User: How can a nanobody grip a surface where aspartates, basic side chains and greasy groups sit close together? The target is a response regulator transcription factor from Alphaproteobacteria, possibly just one domain of it.

Target: MKQTATRNGNRILIVDDDDDFRQILSQQMQLHEGFVATQVATAADALRESRNNSYDFIILDVGLPDMDGREACRVMRRNGVTTPIIMLTGADTEVDTILGLDSGANDYVTKPFRIEVLLARIRALDH

Starting nanobody: QVQLQESGGGLVQPGGSLRLSCAASGTSIEDYILGWYRQAPGKERELVASILSNGTTQYAESVEGRFTISRDNVKNTLYLQMNSLKPEDTAMYYCRDFDSKSWGQGTQVTVSS

This is the structural model for those sequences.
């Protein structure tokens, strides 16, 4: 039995503490993937959103001001969130990769990244 | 890691033009999400323009139609062409990759009224 992440809709939650970066990503998700984006800047707000609303995809930054995004991902999974999650990291790949694999995320993208790569990763998880 | 150096600022009359340059070294900027910010005295820095790896650009409403962001991947340089300059465009201008937490020295643009 193959375990896969699936998406049945167009609601995306974007979690990153950089307001400008979040706005840029939101526009790209709307234009190229047809998402309706909700943006939050903290892990606390991301956890609240994931409890109170259904999302079809989550982009989750590791470097959040209140909590490591990997820990937030673990909490979401413990709370029964099965939504596809891509983690964004701007740090040392070896340590972050090990911690990311244990977080329950579906994929991992290191900043800086080509926007085309992120879009391709989203499409891959959609299938 | 890329290192970015701004240049091209100066004193210009209203209605004039300037082109700012941001020379990159270390690695190709082709893969980066890049932007120009400005900071006027007593104000917070604001994003003026951004360009993504796929060529998509975005502009602050206050400069749309007057400013153009571009990059030259051969010269590894980011540009901001500023036309129809106004006194309110007076600011220190900075280029930035969106992974960076630090800011360079910037380049001063002064538009005298």
């Amino acid at each position: 039995m193959k375990q896969t992440a699936t998406r049945n809709g167009n609601r995306i939650l974007i979690v990153d503490d950089d307001d400008d970066f979040r706005q840029i990503l939101s526009q790209q998700m709307q234009l190229h993937e047809g998402f309706v984006a909700t943006q939050v800047a903290t892990a606390a707000d991301a956890l609240r959103e994931s409890r109170n609303n259904s999302y079809d995809f989550i982009i989750l930054d590791v470097g959040l001001p209140d909590m490591d995004g990997r820990e937030a991902c673990r909490v979401m999974r413990r709370n029964g969130v099965t939504t596809p999650i891509i983690m964004l990291t701007g740090a040392d790949t070896e340590v972050d990769t090990i911690l990311g694999l244990d977080s329950g995320a579906n994929d991992y993208v290191t900043k800086p990244f080509r926007i085309e790569v992120l879009l391709a990763r989203i499409r891959a998880l959609d299938h | 890691q890329v290192q970015l150096q701004e240049s091209g600022g100066g004193l210009v009359q209203p209605g004039g033009s300037l082109r700012l340059s941001c020379a990159a070294s270390g690695t190709s900027i082709e893969d980066y999400i890049l932007g120009w910010y400005r900071q006027a005295p007593g104000k917070e820095r604001e994003l003026v323009a951004s360009i993504l790896s796929n060529g998509t650009t975005q502009y602050a409403e206050s400069v749309e139609g007057r400013f153009t962001i571009s990059r030259d991947n051969v010269k590894n340089t980011l540009y901001l062409q500023m036309n129809s300059l106004k006194p309110e465009d007076t600011a220190m201008y900075y280029c930035r990759d969106f992974d960076s937490k630090s800011w360079g020295q910037g380049t001063q643009v002064t538009v005298s009224s």

Advisor: It has to cover nonpolar groups without stranding charges. Here the target's D17 and D18 lie in a loop, D20 to H32 along a helix, and K111 to R114 in another loop, just before helical I115 and E116. Numbering is sequential along each chain, rather than by an antibody scheme. All structures and outcomes here reflect a prediction model's view of the interface, not laboratory measurements.

User: What does D99F/K101R do to the nanobody?

Advisor: Predicted binding is sharply reduced. In the starting CDR3, D99 rests against target K111 and P112, while K101 has no steady partner. The mutant has no reliable pose, so its contacts cannot explain the loss.

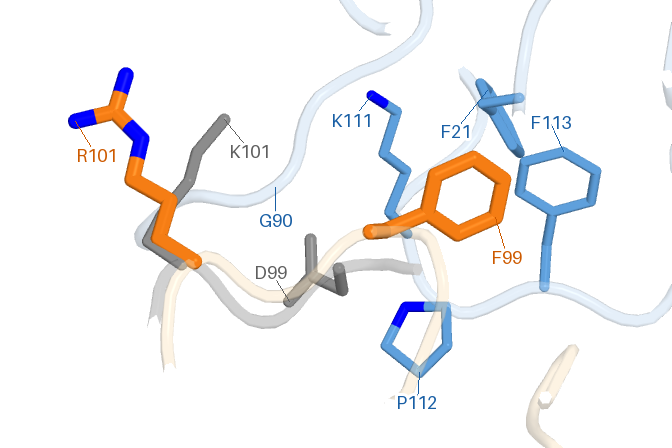
D99F/K101R laid onto the earlier pose, with old side chains in gray, new ones in orange, and target residues, including F21, K111 and P112, in blue. Only one of the repeated predictions is pictured each time, with dashes for its possible hydrogen bonds; the text counts only contacts that most of the models share.

User: What about L52F/N54K in CDR2?

Advisor: This pair is predicted to destabilize the complex greatly. L52 lies against target I24, Q28 and I115, and N54 hydrogen-bonds to target Q28. A bulky ring and a long cation may fit poorly there, but the mutant's placement is too uncertain to tell.

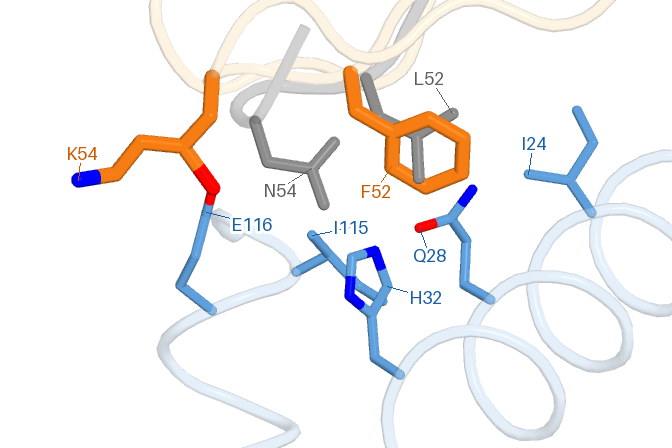
L52F/N54K with target I24, Q28, I115 and E116.

User: And N54S/Q58N?

Advisor: Predicted binding is much reduced, and no dependable pose emerges. N54 and Q58 hydrogen-bond to target Q28 and Q27, respectively. Both replacements are polar but shorter, so they may fail to reach the helix.

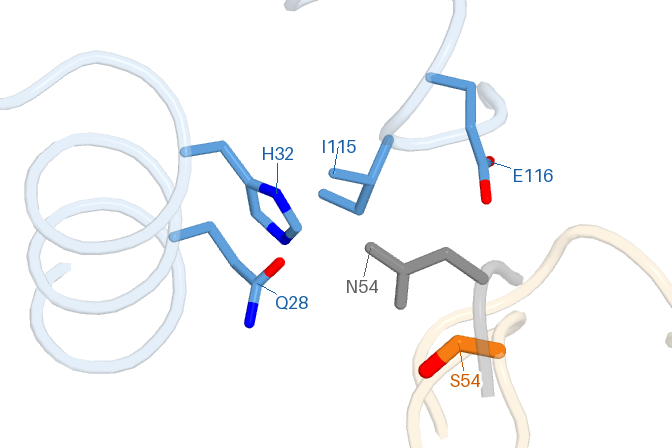
N54S beside target Q28, H32, I115 and E116.

User: How does Y32G/F98K fare?

Advisor: It is predicted to destabilize the complex severely. In CDR1, Y32 leans on target P112, while F98 in CDR3 covers target F21 and I24. The model cannot place the mutant confidently, plausibly because two rings on nonpolar surfaces give way to a gap and a charge.

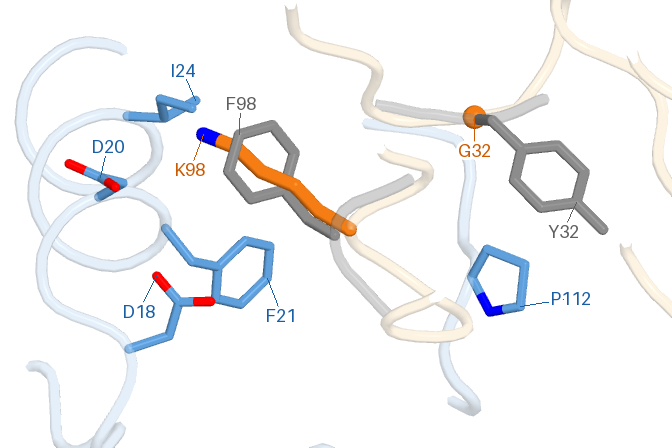
Y32G/F98K laid onto the earlier pose, with target F21, I24 and P112.

User: What happens with D31N/I33F in CDR1?

Advisor: Predicted binding is essentially unchanged, though the pose differs. D31's salt bridge to target R114 gives way to a backbone hydrogen bond between N31 and that residue. Where I33 touches target F21, F33 meets target Q28, H32 and I115. The new arrangement offers no clear advantage, so the starting nanobody remains the best design so far.

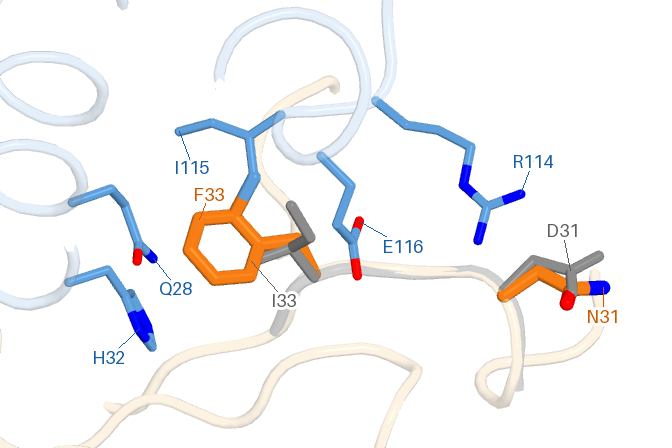
D31N/I33F, with the old binder laid onto the new pose, near target Q28, H32, R114 and I115.

User: And Y32L/L52Y?

Advisor: A large reduction in binding is predicted, with no trustworthy pose. The changes take away the ring on target P112 and put a larger one where leucine fits among target I24, Q28 and I115. Either could be responsible.

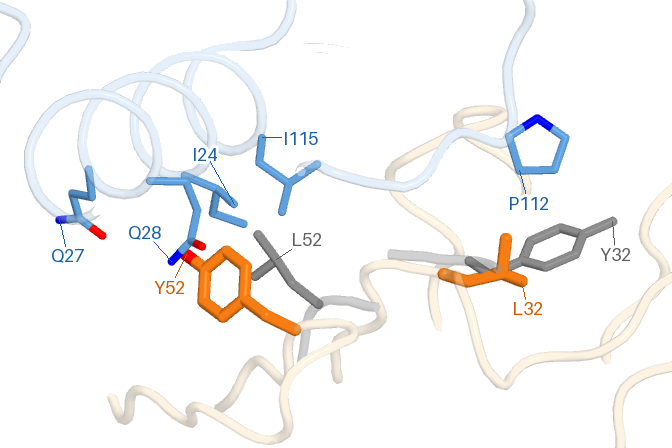
Y32L/L52Y with target I24, Q28, P112 and I115.

User: What does D99F/S100T give?

Advisor: Predicted binding is improved, making this the best design so far. F99 keeps the aspartate's contacts with target K111 and P112 and adds target F21 and F113, so the ring probably fills a nonpolar patch. Position 100 has no steady contact before or after. Still, D99F also appears in the poorly placed D99F/K101R mutant, so its companion change may matter. Both D99F and S100T carry forward.

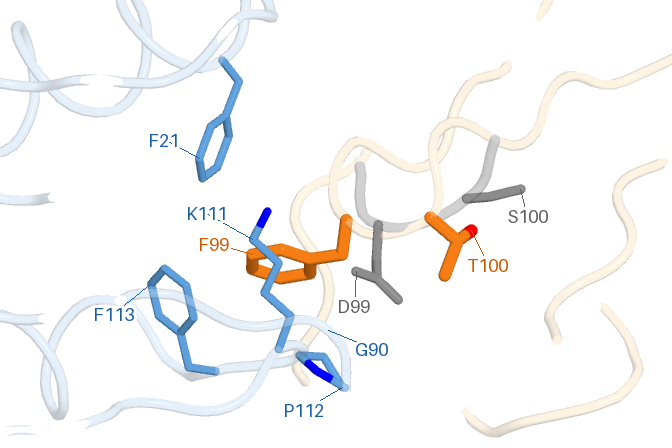
D99F/S100T near target F21, K111, P112 and F113.

User: On that background, what about Y32F/F99L?

Advisor: Predicted binding is heavily reduced. F32 still sits on target P112 but lacks tyrosine's hydroxyl. L99 retains target F21, P112 and F113 while losing K111. Leucine may cover the patch less fully, although that modest difference does not clearly account for so large a drop.

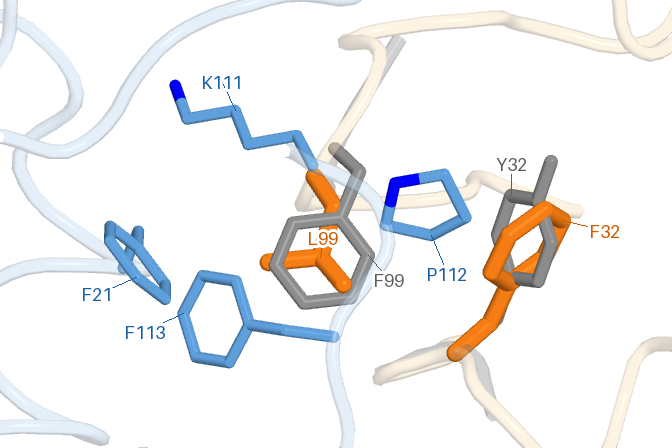
Y32F/F99L with target F21, K111, P112 and F113.

User: How about S50T/F98I?

Advisor: The combination is predicted to destabilize the complex markedly. In CDR2, T50 presses on target I24, which serine only grazes. However, I98 keeps just F21 and I24 of the three target residues under F98, losing D20. Binder I33 also leaves target F21, and framework Y37 loses its hydrogen bond and packing with target D20. The branched replacements may shift how this face seats on the helix.

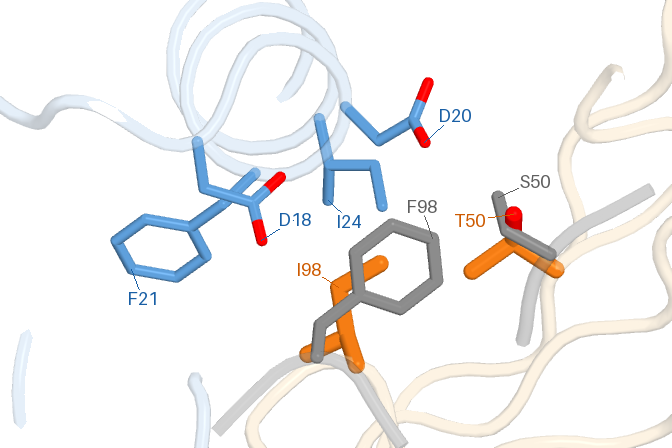
S50T/F98I beside target D20, F21 and I24.

User: What is the effect of D31I/K101R?

Advisor: It is predicted to stabilize the complex. I31 gives up the salt bridge to target R114 but still lies against that residue and gains target P112, while binder E30 supplies a bridge to R114. K101, which in this background pairs with target D17, becomes an arginine bridging both D16 and D17. Added nonpolar contact and the broader guanidinium group could each help. Both changes join the best design so far.

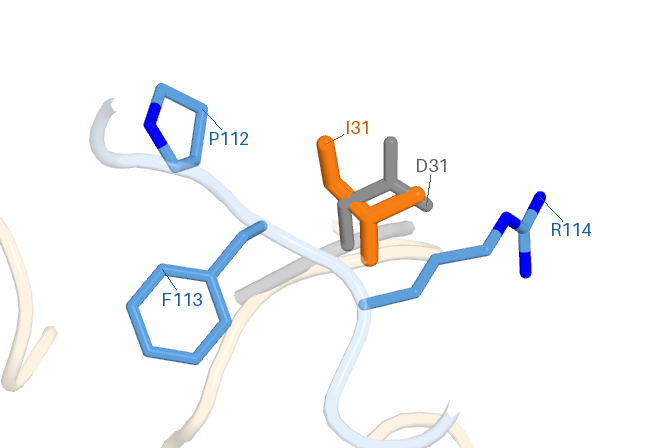
D31I beside target P112, F113 and R114.

User: And F99D/R101K?

Advisor: Predicted binding is greatly reduced. D99 touches only target P112, losing F21, K111 and F113, and K101 holds target D17 without D16. Restoring these starting residues thins both the aromatic contact and the charge pairing, so their shares cannot be separated.

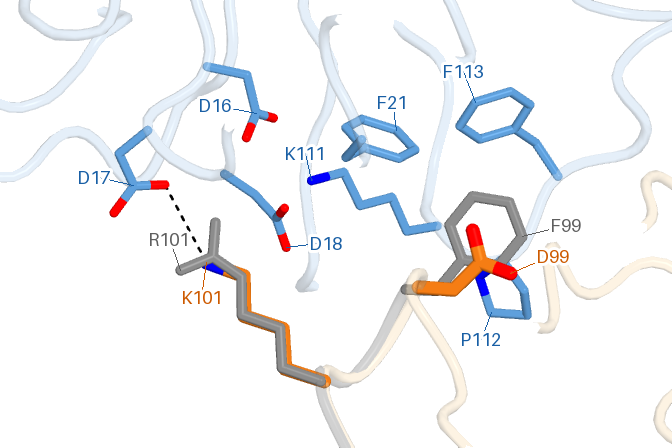
F99D/R101K with target D16, D17, F21, K111, P112 and F113.

User: What comes of N54Y/F98L?

Advisor: Predicted binding is reduced. Like the asparagine, Y54 hydrogen-bonds to target Q28 and H32 and rests on I115 and E116. L98 keeps target D20 and F21 but loses I24. Binder T56 and Q58 also lose their packing on target Q28 and Q27, suggesting a looser hold along the helix.

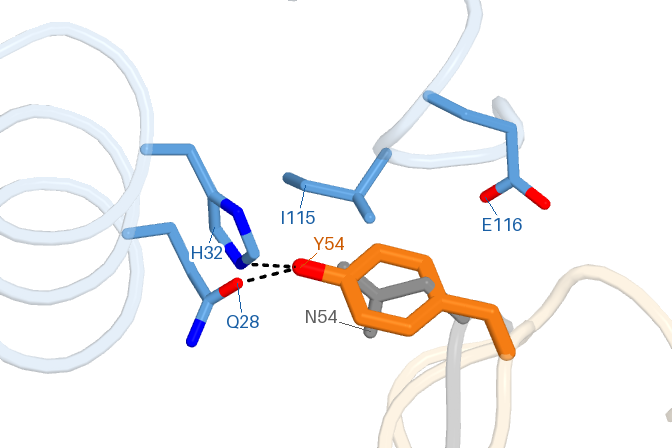
N54Y with target Q28, H32, I115 and E116.

User: And L52F/F98L?

Advisor: Here the prediction is a strongly destabilized complex. F52 keeps target I24 and Q28 but loses I115, and L98 retains only target D20. Binder I33 slips off target I24, and N54 loses its hydrogen bond to target Q28. The drop exceeds that of N54Y/F98L, hinting that a ring is harder to accommodate at 52 than at 54.

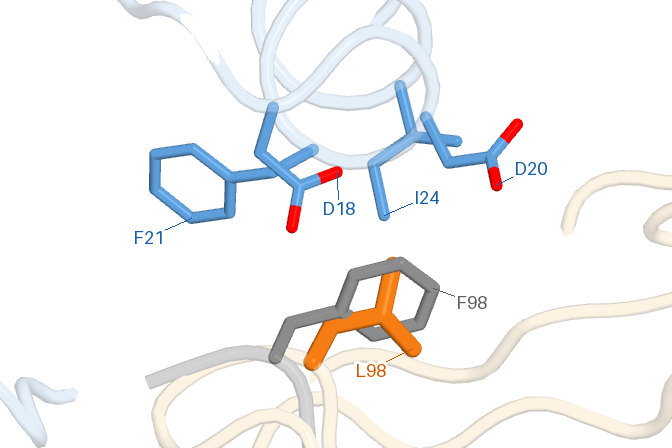
F98L near target D18, D20, F21 and I24.

User: What about N54G/F99D?

Advisor: Predicted binding is steeply reduced. G54 merely brushes target E116, without the hydrogen bonds to Q28 and H32, and D99 again keeps only target P112. Binder T56 and Q58 lose their helix packing, while R101 ends up near target K111, where like charges may repel.

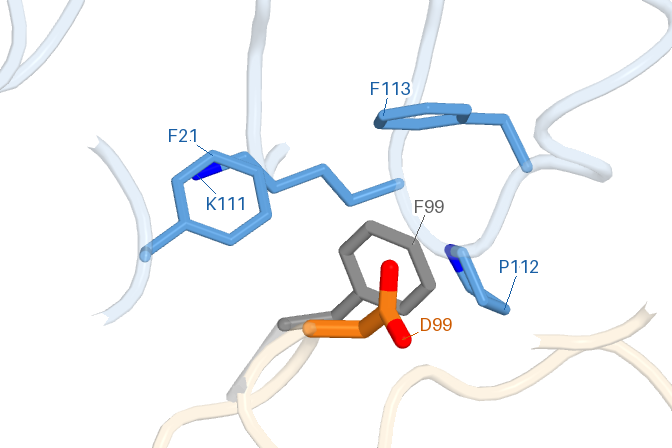
F99D with target F21, K111, P112 and F113.

User: How does S53L/R96N turn out?

Advisor: A major destabilization of the complex is predicted, with no credible pose. In CDR2, S53 sits against target R114 and hydrogen-bonds to E116 and the I115 backbone. In CDR3, R96 forms a salt bridge with target D18. Leucine has no hydroxyl and asparagine no charge, so two polar anchors probably disappear together.

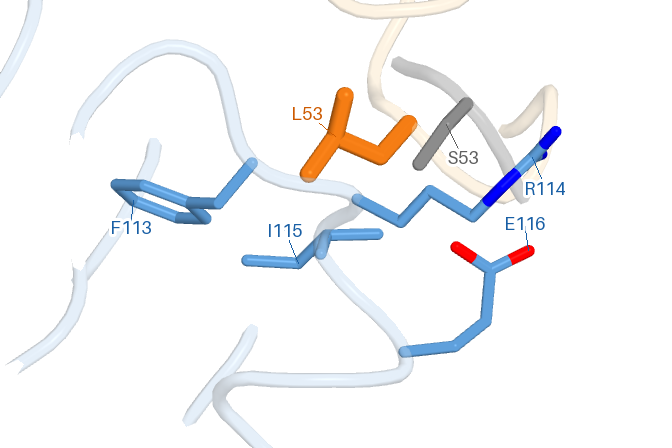
S53L laid onto the earlier pose, beside target R114, I115 and E116.

User: And S53F/R101Q?

Advisor: Predicted binding is drastically reduced, and the pose is unresolved. Phenylalanine cannot replace serine's hydrogen bonds and may crowd the target backbone. Neutral glutamine cannot form R101's salt bridges to target D16 and D17. Both mutants at 53 also remove an arginine, so serine's own importance remains an inference.

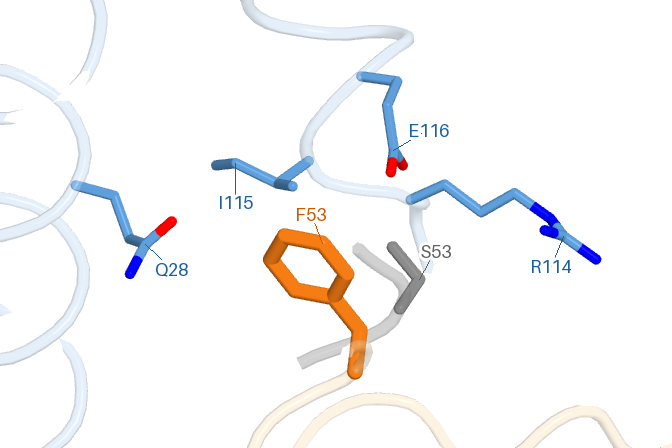
S53F near target Q28, R114, I115 and E116.

User: What does F98T/F99Y do?

Advisor: It is predicted to destabilize the complex substantially. Y99 keeps all of F99's partners and adds a hydrogen bond to the target F113 backbone. T98, however, only skims target D18, F21 and I24. Framework L47 moves from target D20 to I24, and binder N54 loses its bond to target Q28. New contacts from binder R96 to target D20 and R101 to target D18 do not compensate. Losing the ring at 98 is the likelier cause, though F99Y is untested alone.

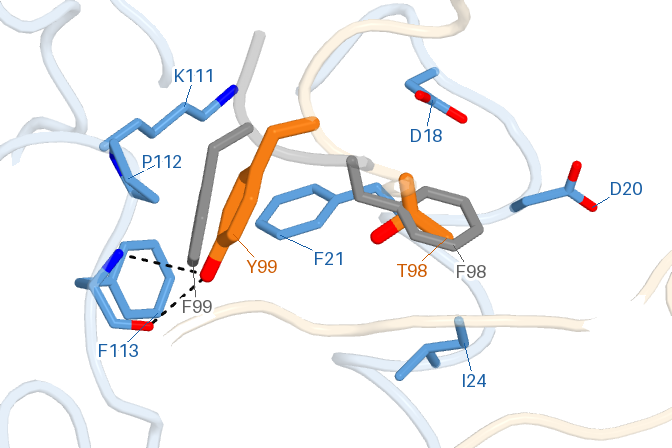
F98T/F99Y with target F21, I24, K111, P112 and F113.

User: Which design is best overall?

Advisor: The one carrying D31I/D99F/S100T/K101R. Its predicted binding is greatly improved over the start, and its interface is modelled with confidence.

Final nanobody: QVQLQESGGGLVQPGGSLRLSCAASGTSIEIYILGWYRQAPGKERELVASILSNGTTQYAESVEGRFTISRDNVKNTLYLQMNSLKPEDTAMYYCRDFFTRSWGQGTQVTVSS

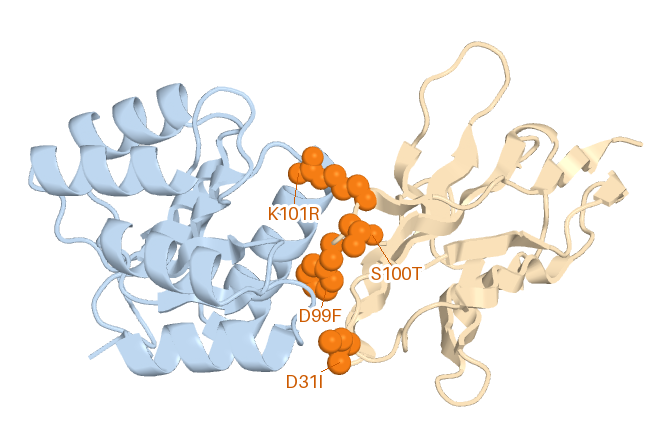
The whole final complex, with the target in pale blue, the binder in pale orange, and side chains that differ from the start as orange spheres.

User: So what does this target want from a binder?

Advisor: The predictions favor a nonpolar center with polar anchors around it. Binder F98 covers target D20, F21 and I24, and an aromatic ring at 99 spans target F21 and K111 to F113. Aliphatic I33 and L52 extend that center, while I31 and Y32 lie on target P112.

At the edges, the favored design pairs binder R96 and R101 with target D16 to D18, and binder E30 with target R114. Framework Y37 hydrogen-bonds to target D20. In CDR2, a small hydroxyl at 53 meets the target I115 backbone and E116, while the amides of N54 and Q58 reach target Q28, H32 and Q27.

The predictions argue against smaller or charged replacements for the rings at 98 and 99, bulky groups at 52 or 53, shorter side chains at 54 or 58, and neutralizing the CDR3 arginines. Replacing Y32 also accompanies large predicted losses. Because every mutant pairs two changes, these preferences are inferences, and a change can fare differently in another combination.